# A nanobody against a Porphyromonas metallo-beta-lactamase domain-containing protein

The target is a metallo-beta-lactamase domain-containing protein from Porphyromonas, possibly just one domain of it.

Target sequence: MDSTYIHRPSFAAHRLIIGETSFSYPLLWLDTTSGCWELSSFSHESEAVVFLSGSLLLCPADLSPHLPADTQSVTLSEMQSRLHLLQTVPVHLYHFPTVSSLAHLLR

Starting nanobody, numbered sequentially along the chain: QVQLVESGGGLVQAGDSLTLSCAASGRTYSIFTSGWFRQHPGKEREFVASISRLTGRTYYADSVKGRFTISRDDVKNMVYLQMNSLKPEDTAVYYCAAWRGLIHSDRAEEYDYWGQGTQVTVSS

Predicted complex (target, then binder):
Amino acid sequence: MDSTYIHRPSFAAHRLIIGETSFSYPLLWLDTTSGCWELSSFSHESEAVVFLSGSLLLCPADLSPHLPADTQSVTLSEMQSRLHLLQTVPVHLYHFPTVSSLAHLLR
Amino acid sequence: QVQLVESGGGLVQAGDSLTLSCAASGRTYSIFTSGWFRQHPGKEREFVASISRLTGRTYYADSVKGRFTISRDDVKNMVYLQMNSLKPEDTAVYYCAAWRGLIHSDRAEEYDYWGQGTQVTVSS
């Protein structure tokens, strides 16, 4: 039995931002069973990935999205931990094509 | 709703140490930034220290760096302020504060939840 999750779009971008930290070339997908975002490293040449130039920002759903002036880069493991802790509350995923653009709500 | 309750204030002599505690209850899982502010008589509340739940990073006002330490205990939902080498100018009402924001702020108007305050008095 083939899983439809293999063919669902995932979001990749140049950066993922949570608070004041960032991770380069994220691959994010929504686990429909848990309703939570999961994170891995994006490697190029995958066919099922929607690549969005710019930054992805994940923040609590009841807060307005805001890009920080600076971020500190963190490891994949560190960003995964922050992703899981943040999702103790509902979150929204936004896309910022450039640092000066309006946020585009993805989910 | 989140409720914050401070404890540990009191009268001490200059050079003494004192630990303030802040107990949080309610929807504490939604809080990502906690901090301490203080208010001197006739003045506005000023920032003392803050800590991020996501990263554990701490921030301090210049006037307390090296003397005060903020920490948290996620299991007990406690935030602490260890105050060493206390000076008469540290005399103030100390307030625990918290908000849902993911980044540091030293501005009191950014914080959503506040405790009742605890008096710290440092005599010379």
């Amino acid at each position: 039995m083939d899983s439809t999750y293999i063919h669902r779009p995932s979001f990749a971008a140049h950066r993922l931002i949570i608070g004041e930290t960032s991770f380069s070339y994220p691959l994010l997908w929504l686990d429909t069973t848990s309703g939570c975002w999961e994170l891995s490293s994006f490697s190029h040449e995958s066919e099922a990935v929607v690549f969005l130039s710019g930054s992805l920002l994940l923040c609590p759903a009841d807060l307005s999205p805001h890009l920080p002036a600076d971020t500190q880069s963190v490891t994949l493991s560190e960003m995964q931990s922050r992703l899981h802790l943040l999702q103790t509350v509902p979150v929204h995923l936004y896309h910022f094509p450039t640092v000066s653009s309006l946020a585009h709500l993805l989910r | 709703q989140v409720q914050l309750v401070e404890s540990g204030g009191g009268l001490v002599q200059a050079g003494d140490s004192l630990t303030l505690s802040c107990a949080a209850s309610g929807r504490t899982y939604s809080i990502f930034t906690s901090g301490w502010f203080r208010q001197h008589p006739g003045k506005e509340r000023e920032f003392v220290a803050s800590i991020s739940r996501l990263t554990g990073r701490t921030y301090y006002a210049d006037s307390v760096k090296g003397r005060f330490t903020i920490s948290r205990d996620d299991v007990k939902n406690m935030v602490y302020l260890q105050m060493n080498s206390l000076k008469p100018e540290d005399t103030a009402v100390y307030y625990c504060a918290a908000w849902r924001g993911l980044i540091h702020s030293d501005r009191a108007e950014e914080y959503d939840y506040w405790g009742q305050g605890t008096q710290v008095t440092v005599s010379s």

Nothing here is measured in a laboratory; every structure and outcome is a computer prediction.

## Around Pro60 and Gln72

Step 1 is S30M/L102Y. The modeled complex suggests that this pair loosens binding relative to the parent, the best design so far. In the parent, the binder's Leu102, in CDR3, lies against the target's Gly19, Cys59, Pro60 and Leu86, while Ser30, in CDR1, only grazes the target's Val89. The variant cannot be placed with confidence. Tyrosine may be too large for a site so close to the target's backbone, although methionine could also be responsible.

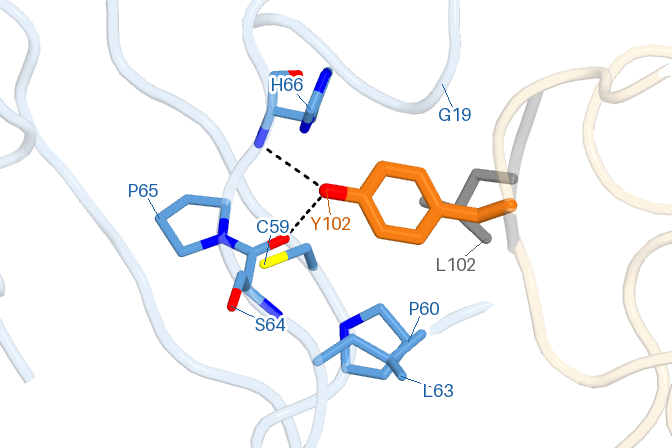
L102Y near the target's Gly19, Cys59 and Pro60, with the old side chain gray, the new one orange and target residues blue. These views use one predicted model apiece and draw its polar contacts as dashes; some don't hold up in repeat predictions, and the text doesn't count them.

Step 2 is R57I, in CDR2. Benchmarked against the parent, the variant ranks higher for predicted binding and replaces it. Arg57 forms a hydrogen bond to the target's Gln72, whereas isoleucine only brushes Gln72 and Thr21. Elsewhere, the binder's Ile103 gains contact with the target's His66. This single change shows that the hydrogen bond is dispensable, perhaps because it does not repay the cost of holding a long, flexible arginine in place.

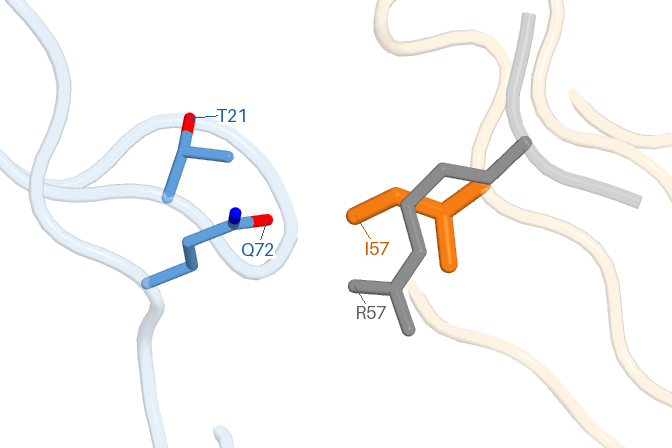
R57I beside the target's Thr21 and Gln72.

For step 3, T55S/L102V, the prediction is that binding is up, and both changes are kept. Thr55, in CDR2, rests on the target's Thr21 and Arg82, which serine hardly reaches. Val102 retains Gly19 and Pro60 but gives up Cys59 and Leu86. Meanwhile, the binder's Ile103 gains contact with Gly19, and His104 gains a backbone hydrogen bond with the target's Glu20. Smaller side chains may let CDR3 settle closer to this loop, though neither change can be credited alone.

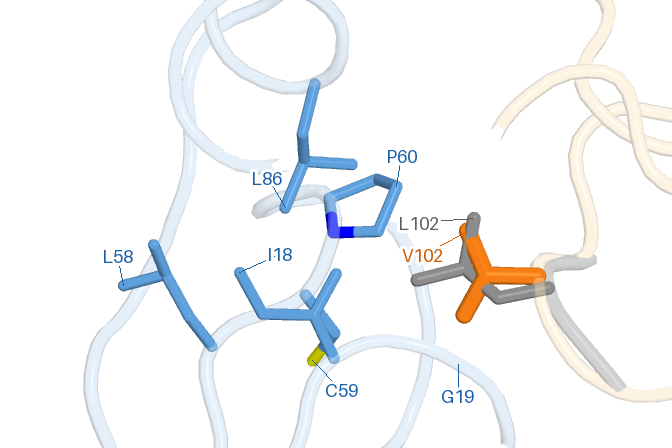
L102V among the target's Gly19, Cys59, Pro60 and Leu86.

## The Arg82 helix and the Glu20 loop

Step 4 sets L54M/I103L against the parent, and the variant is expected to bind much more weakly. Leu54, in CDR2, sits on the target's helical Leu85 and Leu86. Methionine keeps both and adds packing and a backbone hydrogen bond with Arg82. Leu103 meets the same target residues as isoleucine: Gly19, Glu20, His66 and Pro68. These contacts do not explain the loss, and the parent stays.

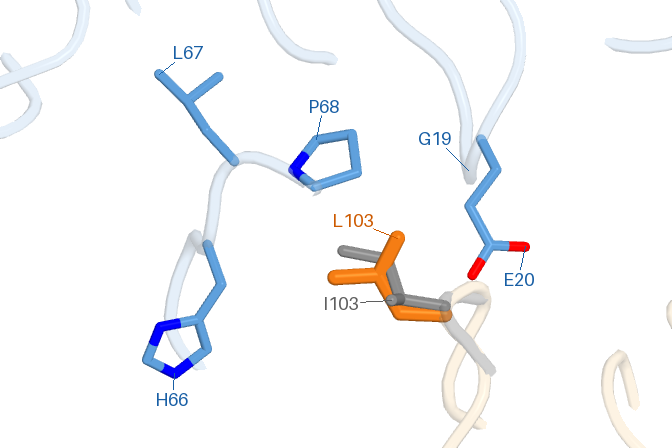
I103L beside the target's Gly19, Glu20, His66 and Pro68.

Step 5 makes two changes in CDR3, W99S/H104S. The model suggests that they tighten binding, and the variant becomes the parent. Neither tryptophan nor serine at 99 touches the target steadily, and Ser104 keeps the backbone hydrogen bond that histidine makes with the target's Glu20. With the contacts unchanged, the cause is uncertain; removing two rings may help the loop adopt its bound shape.

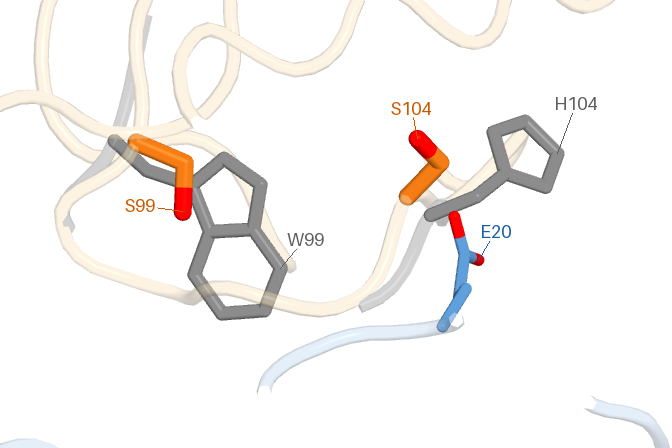
H104S and W99S, shown with the target's Glu20.

Step 6, L54Q/I57H, ranks far below the parent for predicted binding and is discarded. Leu54 covers the target's Leu85 and Leu86, and Ile57 lies against Gln72. Both become more polar, and no reliable arrangement of the complex emerges. A glutamine amide is plausibly a poor partner for two leucines, but its effect cannot be separated from that of histidine.

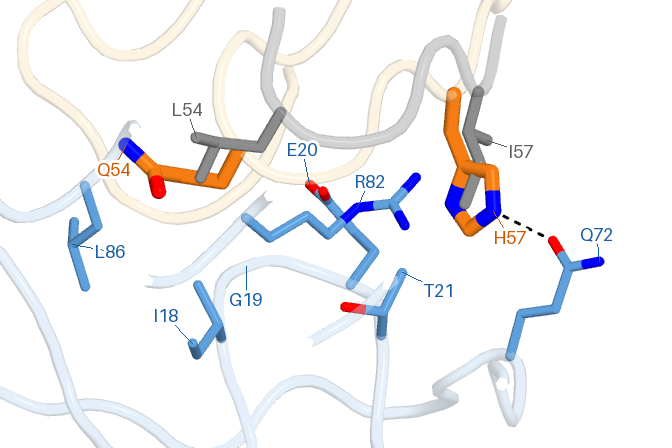
L54Q and I57H with target residues including Thr21, Gln72, Arg82 and Leu86.

The computed call for step 7, S55T/I103S, is that binding is sharply down, so the parent stays. Restoring Thr55 recovers packing on the target's Thr21 and Arg82 and adds a backbone hydrogen bond with Arg82. Ser103, however, only skims Glu20, where isoleucine spans Gly19, Glu20, His66 and Pro68. The binder's Tyr59 also loses its packing against Glu20. Removing the nonpolar bulk at 103 is the likelier cause, since an earlier parent tolerates Thr55.

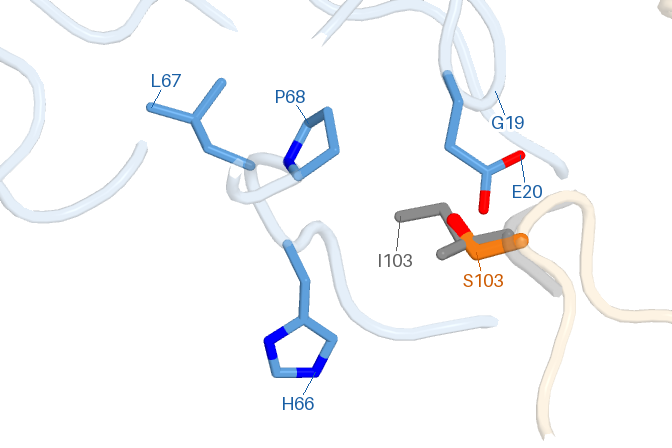
I103S facing the target's Gly19, Glu20, His66 and Pro68.

With S55R/Y59H in step 8, the variant is predicted to bind far more weakly than the parent and is dropped. Ser55 lies just within reach of the target's Thr21 and Arg82, while Tyr59, also in CDR2, both rests on Glu20 and hydrogen-bonds to it. The model finds no convincing position for the variant. Arginine at 55 would bring bulk and positive charge close to Arg82, and histidine at 59 would shorten the reach toward Glu20.

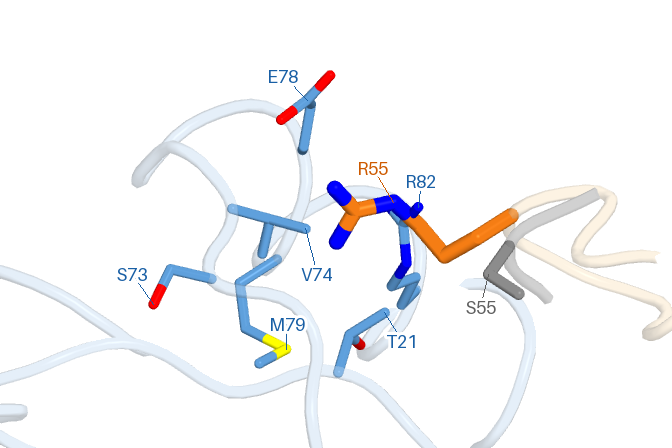
S55R near the target's Thr21 and Arg82, with the variant laid onto the earlier design's pose.

Step 9 is T33I/Y59H. The modeled complex points to tighter binding, and both changes are carried forward. Position 33, in CDR1, has no steady target contact before or after. His59 loses tyrosine's hydrogen bond and scarcely touches the target's Glu20, but the binder's Ser104 gains a further hydrogen bond to that glutamate, perhaps compensating. The binder's Phe32 loses contact with the target's Pro60. Neither change is shown to help alone, but His59 is evidently tolerable here, which points to Arg55 as the problem in step 8.

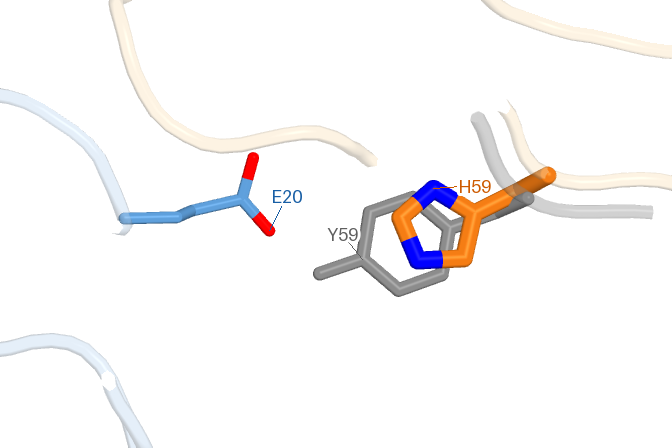
Y59H beside the target's Glu20.

## CDR1 and the patch from Leu85 to Val89

In step 10, S30W/I33P ranks far behind the parent for predicted binding and is set aside. Ser30 only grazes the target's Val89, Ile33 makes no steady contact, and the variant has no trustworthy placement, so contacts say little. Tryptophan adds a large ring, while proline restricts the backbone and removes its amide hydrogen. Either could distort CDR1.

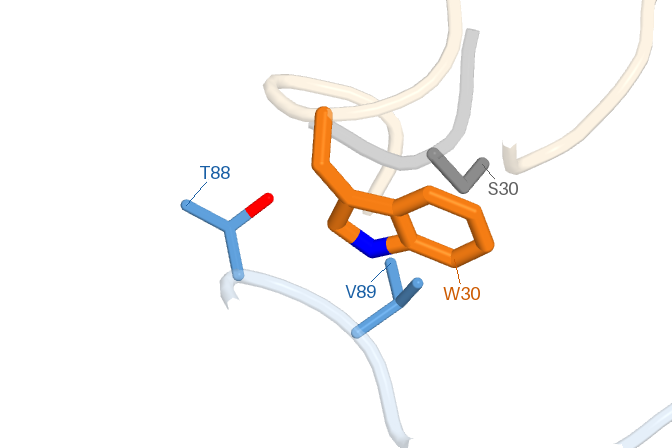
S30W near the target's Thr88 and Val89.

For step 11, S30T/F32I, predicted binding is steeply down, and the parent remains. The binder's Phe32 lies across the target's Leu86 and Val89, with Ser30 at the edge of that patch. The variant's position on the target is uncertain. Isoleucine is hydrophobic too, but may lack the reach and flat face of a phenyl ring. An effect of Thr30 cannot be excluded.

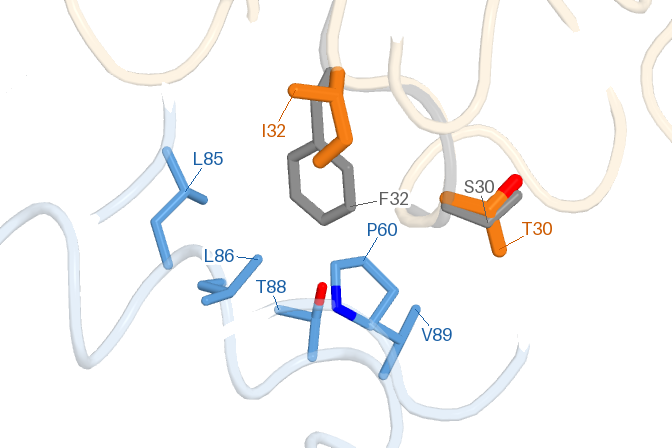
F32I and S30T near the target's Leu86 and Val89, with the variant laid onto the earlier design's pose.

Step 12 compares R53Y/G101F with the parent: the variant is expected to bind much less tightly and is not kept. Arg53, in CDR2, leans on the target's Leu85, probably through its hydrocarbon stem, and Gly101, in CDR3, lightly touches Leu63. The model cannot settle on a complex with the two new rings. Replacing glycine could crowd the target or prevent a backbone turn, while tyrosine may fit Leu85 less well than a flexible arginine.

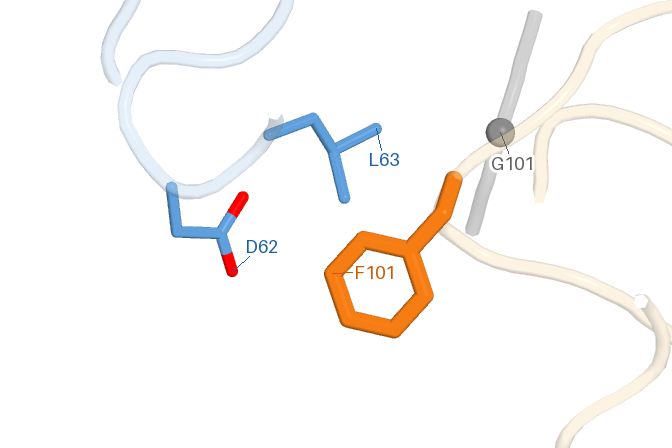
G101F near the target's Asp62 and Leu63, with the variant laid onto the earlier design's pose.

Step 13 is F32Y/R53V, which the model suggests greatly loosens binding, leaving the parent in place. Tyr32 keeps the target's Leu86 but trades Val89 for Pro60, and the short Val53 hardly reaches Leu85. The binder's Ser55 gains a backbone hydrogen bond with Arg82. Poorer coverage of the nonpolar patch, from either change or both, probably outweighs that bond.

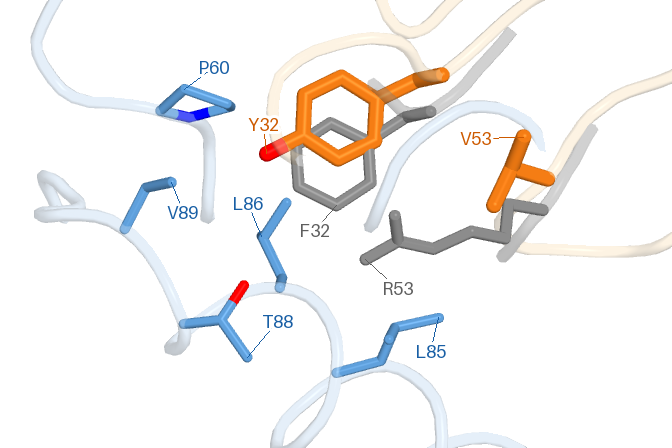
F32Y and R53V with the target's Pro60, Leu85, Leu86 and Val89.

## CDR2 and CDR3 across the site

Against the parent, the L54Y/S55T variant of step 14 ranks far lower for predicted binding and is discarded. In this parent, Leu54 packs against the target's Leu85 and Leu86 and makes a backbone hydrogen bond with Arg82, while Ser55 brushes Thr21 and Arg82. No dependable complex is obtained for the variant. Since Thr55 is accommodated in earlier designs, the bulky, rigid tyrosine is the stronger suspect.

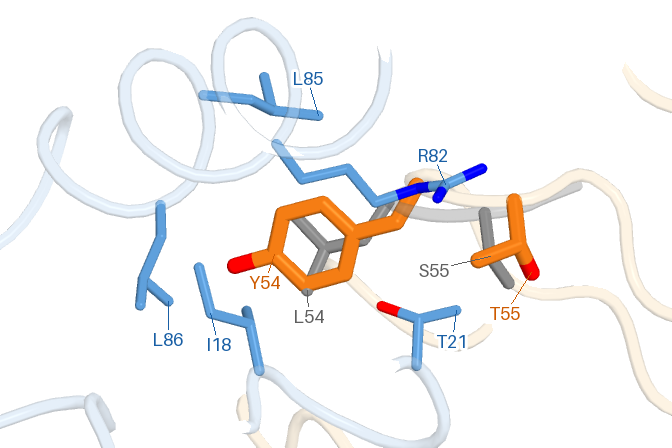
L54Y and S55T beside the target's Thr21, Arg82, Leu85 and Leu86.

The prediction for step 15, I57L/V102N, is that binding is far down, so neither change is kept. Leu57 still grazes the target's Gln72 but loses isoleucine's light touch on Thr21. Asn102 keeps Gly19 but loses Pro60. A polar amide is less suited than valine to lying on a proline ring, which makes position 102 the more likely source of the loss.

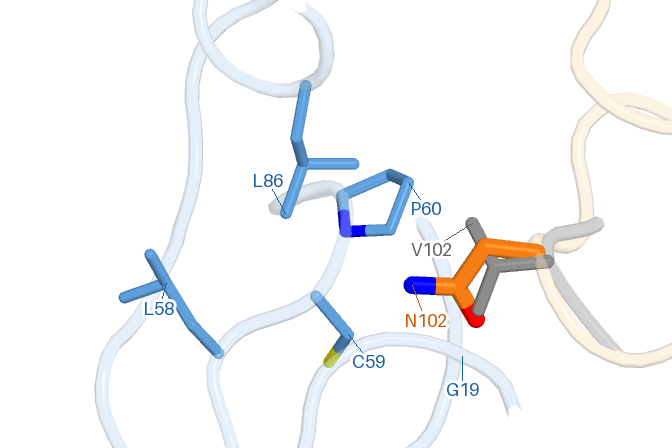
V102N near the target's Gly19 and Pro60.

Step 16, L54E/V102S, gives a variant predicted to bind far more weakly, and the parent stands. The changes remove nonpolar side chains from two places on the target, Leu85 and Leu86 on one hand and Gly19 and Pro60 on the other. The variant cannot be docked with confidence. Glutamate might seem a match for the nearby Arg82, but it would also put a charge against two leucines, and serine offers little surface to Pro60.

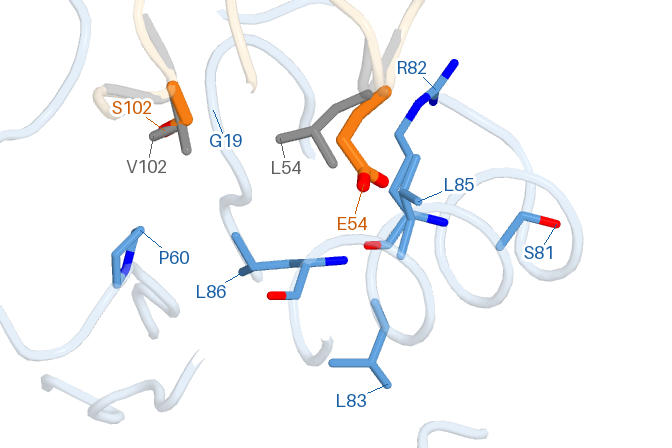
V102S and L54E near the target's Gly19, Pro60, Arg82, Leu85 and Leu86, with the variant laid onto the earlier design's pose.

In step 17, modeling indicates that L54N/I103E loosens binding severely, and the pair is dropped. Leu54 covers the target's two leucines, and Ile103 now rests on Glu20 and Pro68; the variant's placement is unresolved. Asparagine is close to leucine in size but polar, and glutamate at 103 would face another negative charge in Glu20. Both are plausible liabilities.

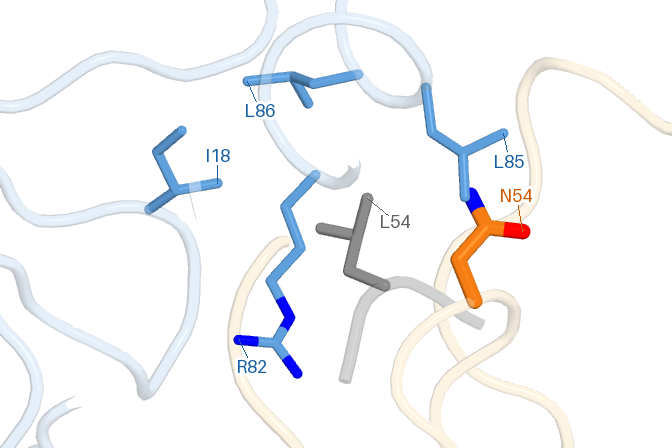
L54N near the target's Arg82, Leu85 and Leu86, with the variant laid onto the earlier design's pose.

Step 18, I57S/R100V, falls far below the parent in predicted binding and is not adopted. Ile57 makes only faint contact with the target's Thr21 and Gln72, but Arg100, in CDR3, forms a salt bridge with Asp62. The model offers no firm placement for the variant. Valine cannot make that charge pair, which is the most obvious explanation, although Ser57 may contribute.

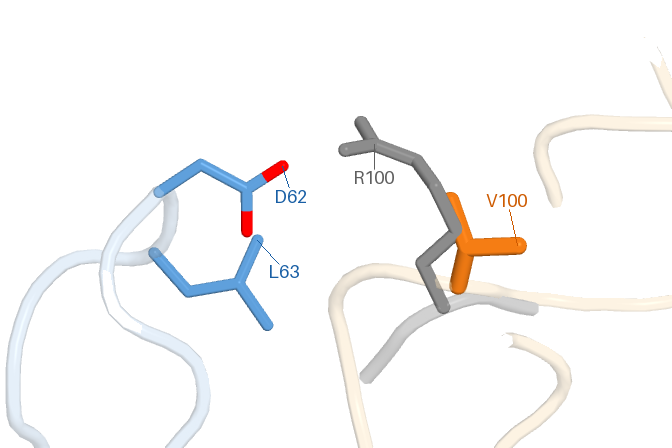
R100V near the target's Asp62 and Leu63, with the variant laid onto the earlier design's pose.

For step 19, I57H/I103K, the computed call is that binding is down by a wide margin, and the parent is retained. His57 makes a hydrogen bond to the target's Gln72 in place of isoleucine's light contacts. Lys103 keeps Pro68 but loses Glu20, forming no salt bridge despite its opposite charge. Isoleucine's shape may matter more here than charge, and, as in step 2, the design with a hydrogen bond to Gln72 is the less favored one.

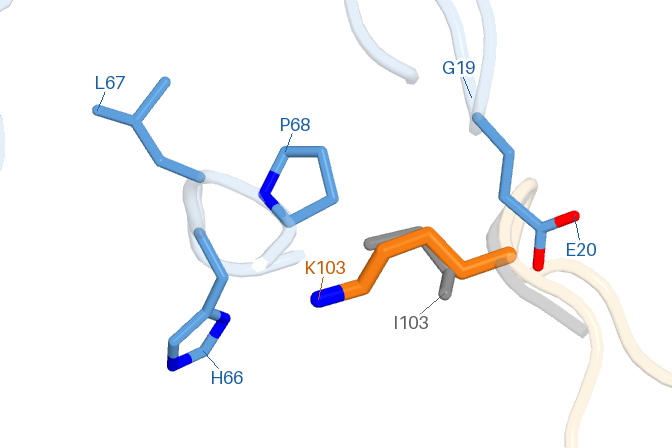
I103K beside the target's Glu20, His66 and Pro68.

## What the target wants from a binder

The best design is the one from step 9, carrying T33I/T55S/R57I/Y59H/W99S/L102V/H104S. It ranks far above the starting nanobody for predicted binding, and its interface is modeled with confidence.

Final sequence: QVQLVESGGGLVQAGDSLTLSCAASGRTYSIFISGWFRQHPGKEREFVASISRLSGITHYADSVKGRFTISRDDVKNMVYLQMNSLKPEDTAVYYCAASRGVISSDRAEEYDYWGQGTQVTVSS

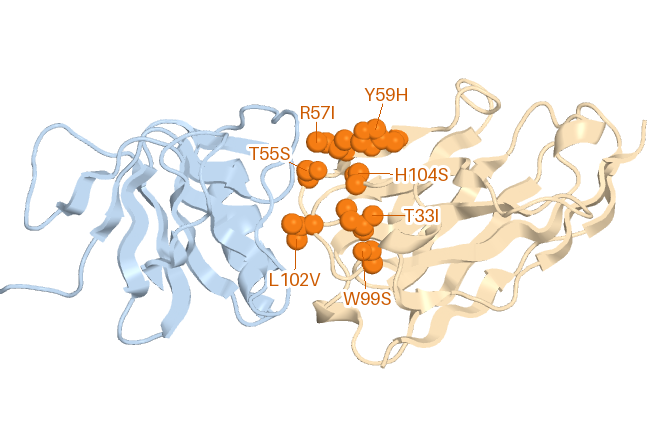
The whole final complex, with the target pale blue, the binder pale orange and the side chains that differ from the start as orange spheres.

The predictions favor close nonpolar cover for the target's Leu85, Leu86 and Val89. The binder supplies it with Tyr29, Phe32, the long side chain of Arg53, and Leu54, while backbone hydrogen bonds link Tyr29 to the target's Thr88 and Leu54 to Arg82. Every variant that replaces Phe32, Arg53 or Leu54 fares far worse, although each carries a second change.

In CDR3, the predictions favor Arg100 opposite the target's Asp62, a compact hydrophobic valine at 102 on Gly19 and Pro60, and isoleucine at 103 on Glu20 and Pro68. A small serine at 104 supplies hydrogen bonds to Glu20. At the CDR2 edge, serine suits 55 and isoleucine suits 57, the only change tested alone.

The predictions argue against polar or bulky replacements at 54 and 102, polar or charged residues at 103, arginine at 55 near the target's Arg82, and disturbing Ser30 or Gly101. Even conservative swaps appear in much poorer variants, so a side chain's shape deserves as much attention as its chemical class, and an extra hydrogen bond is no substitute for a good fit.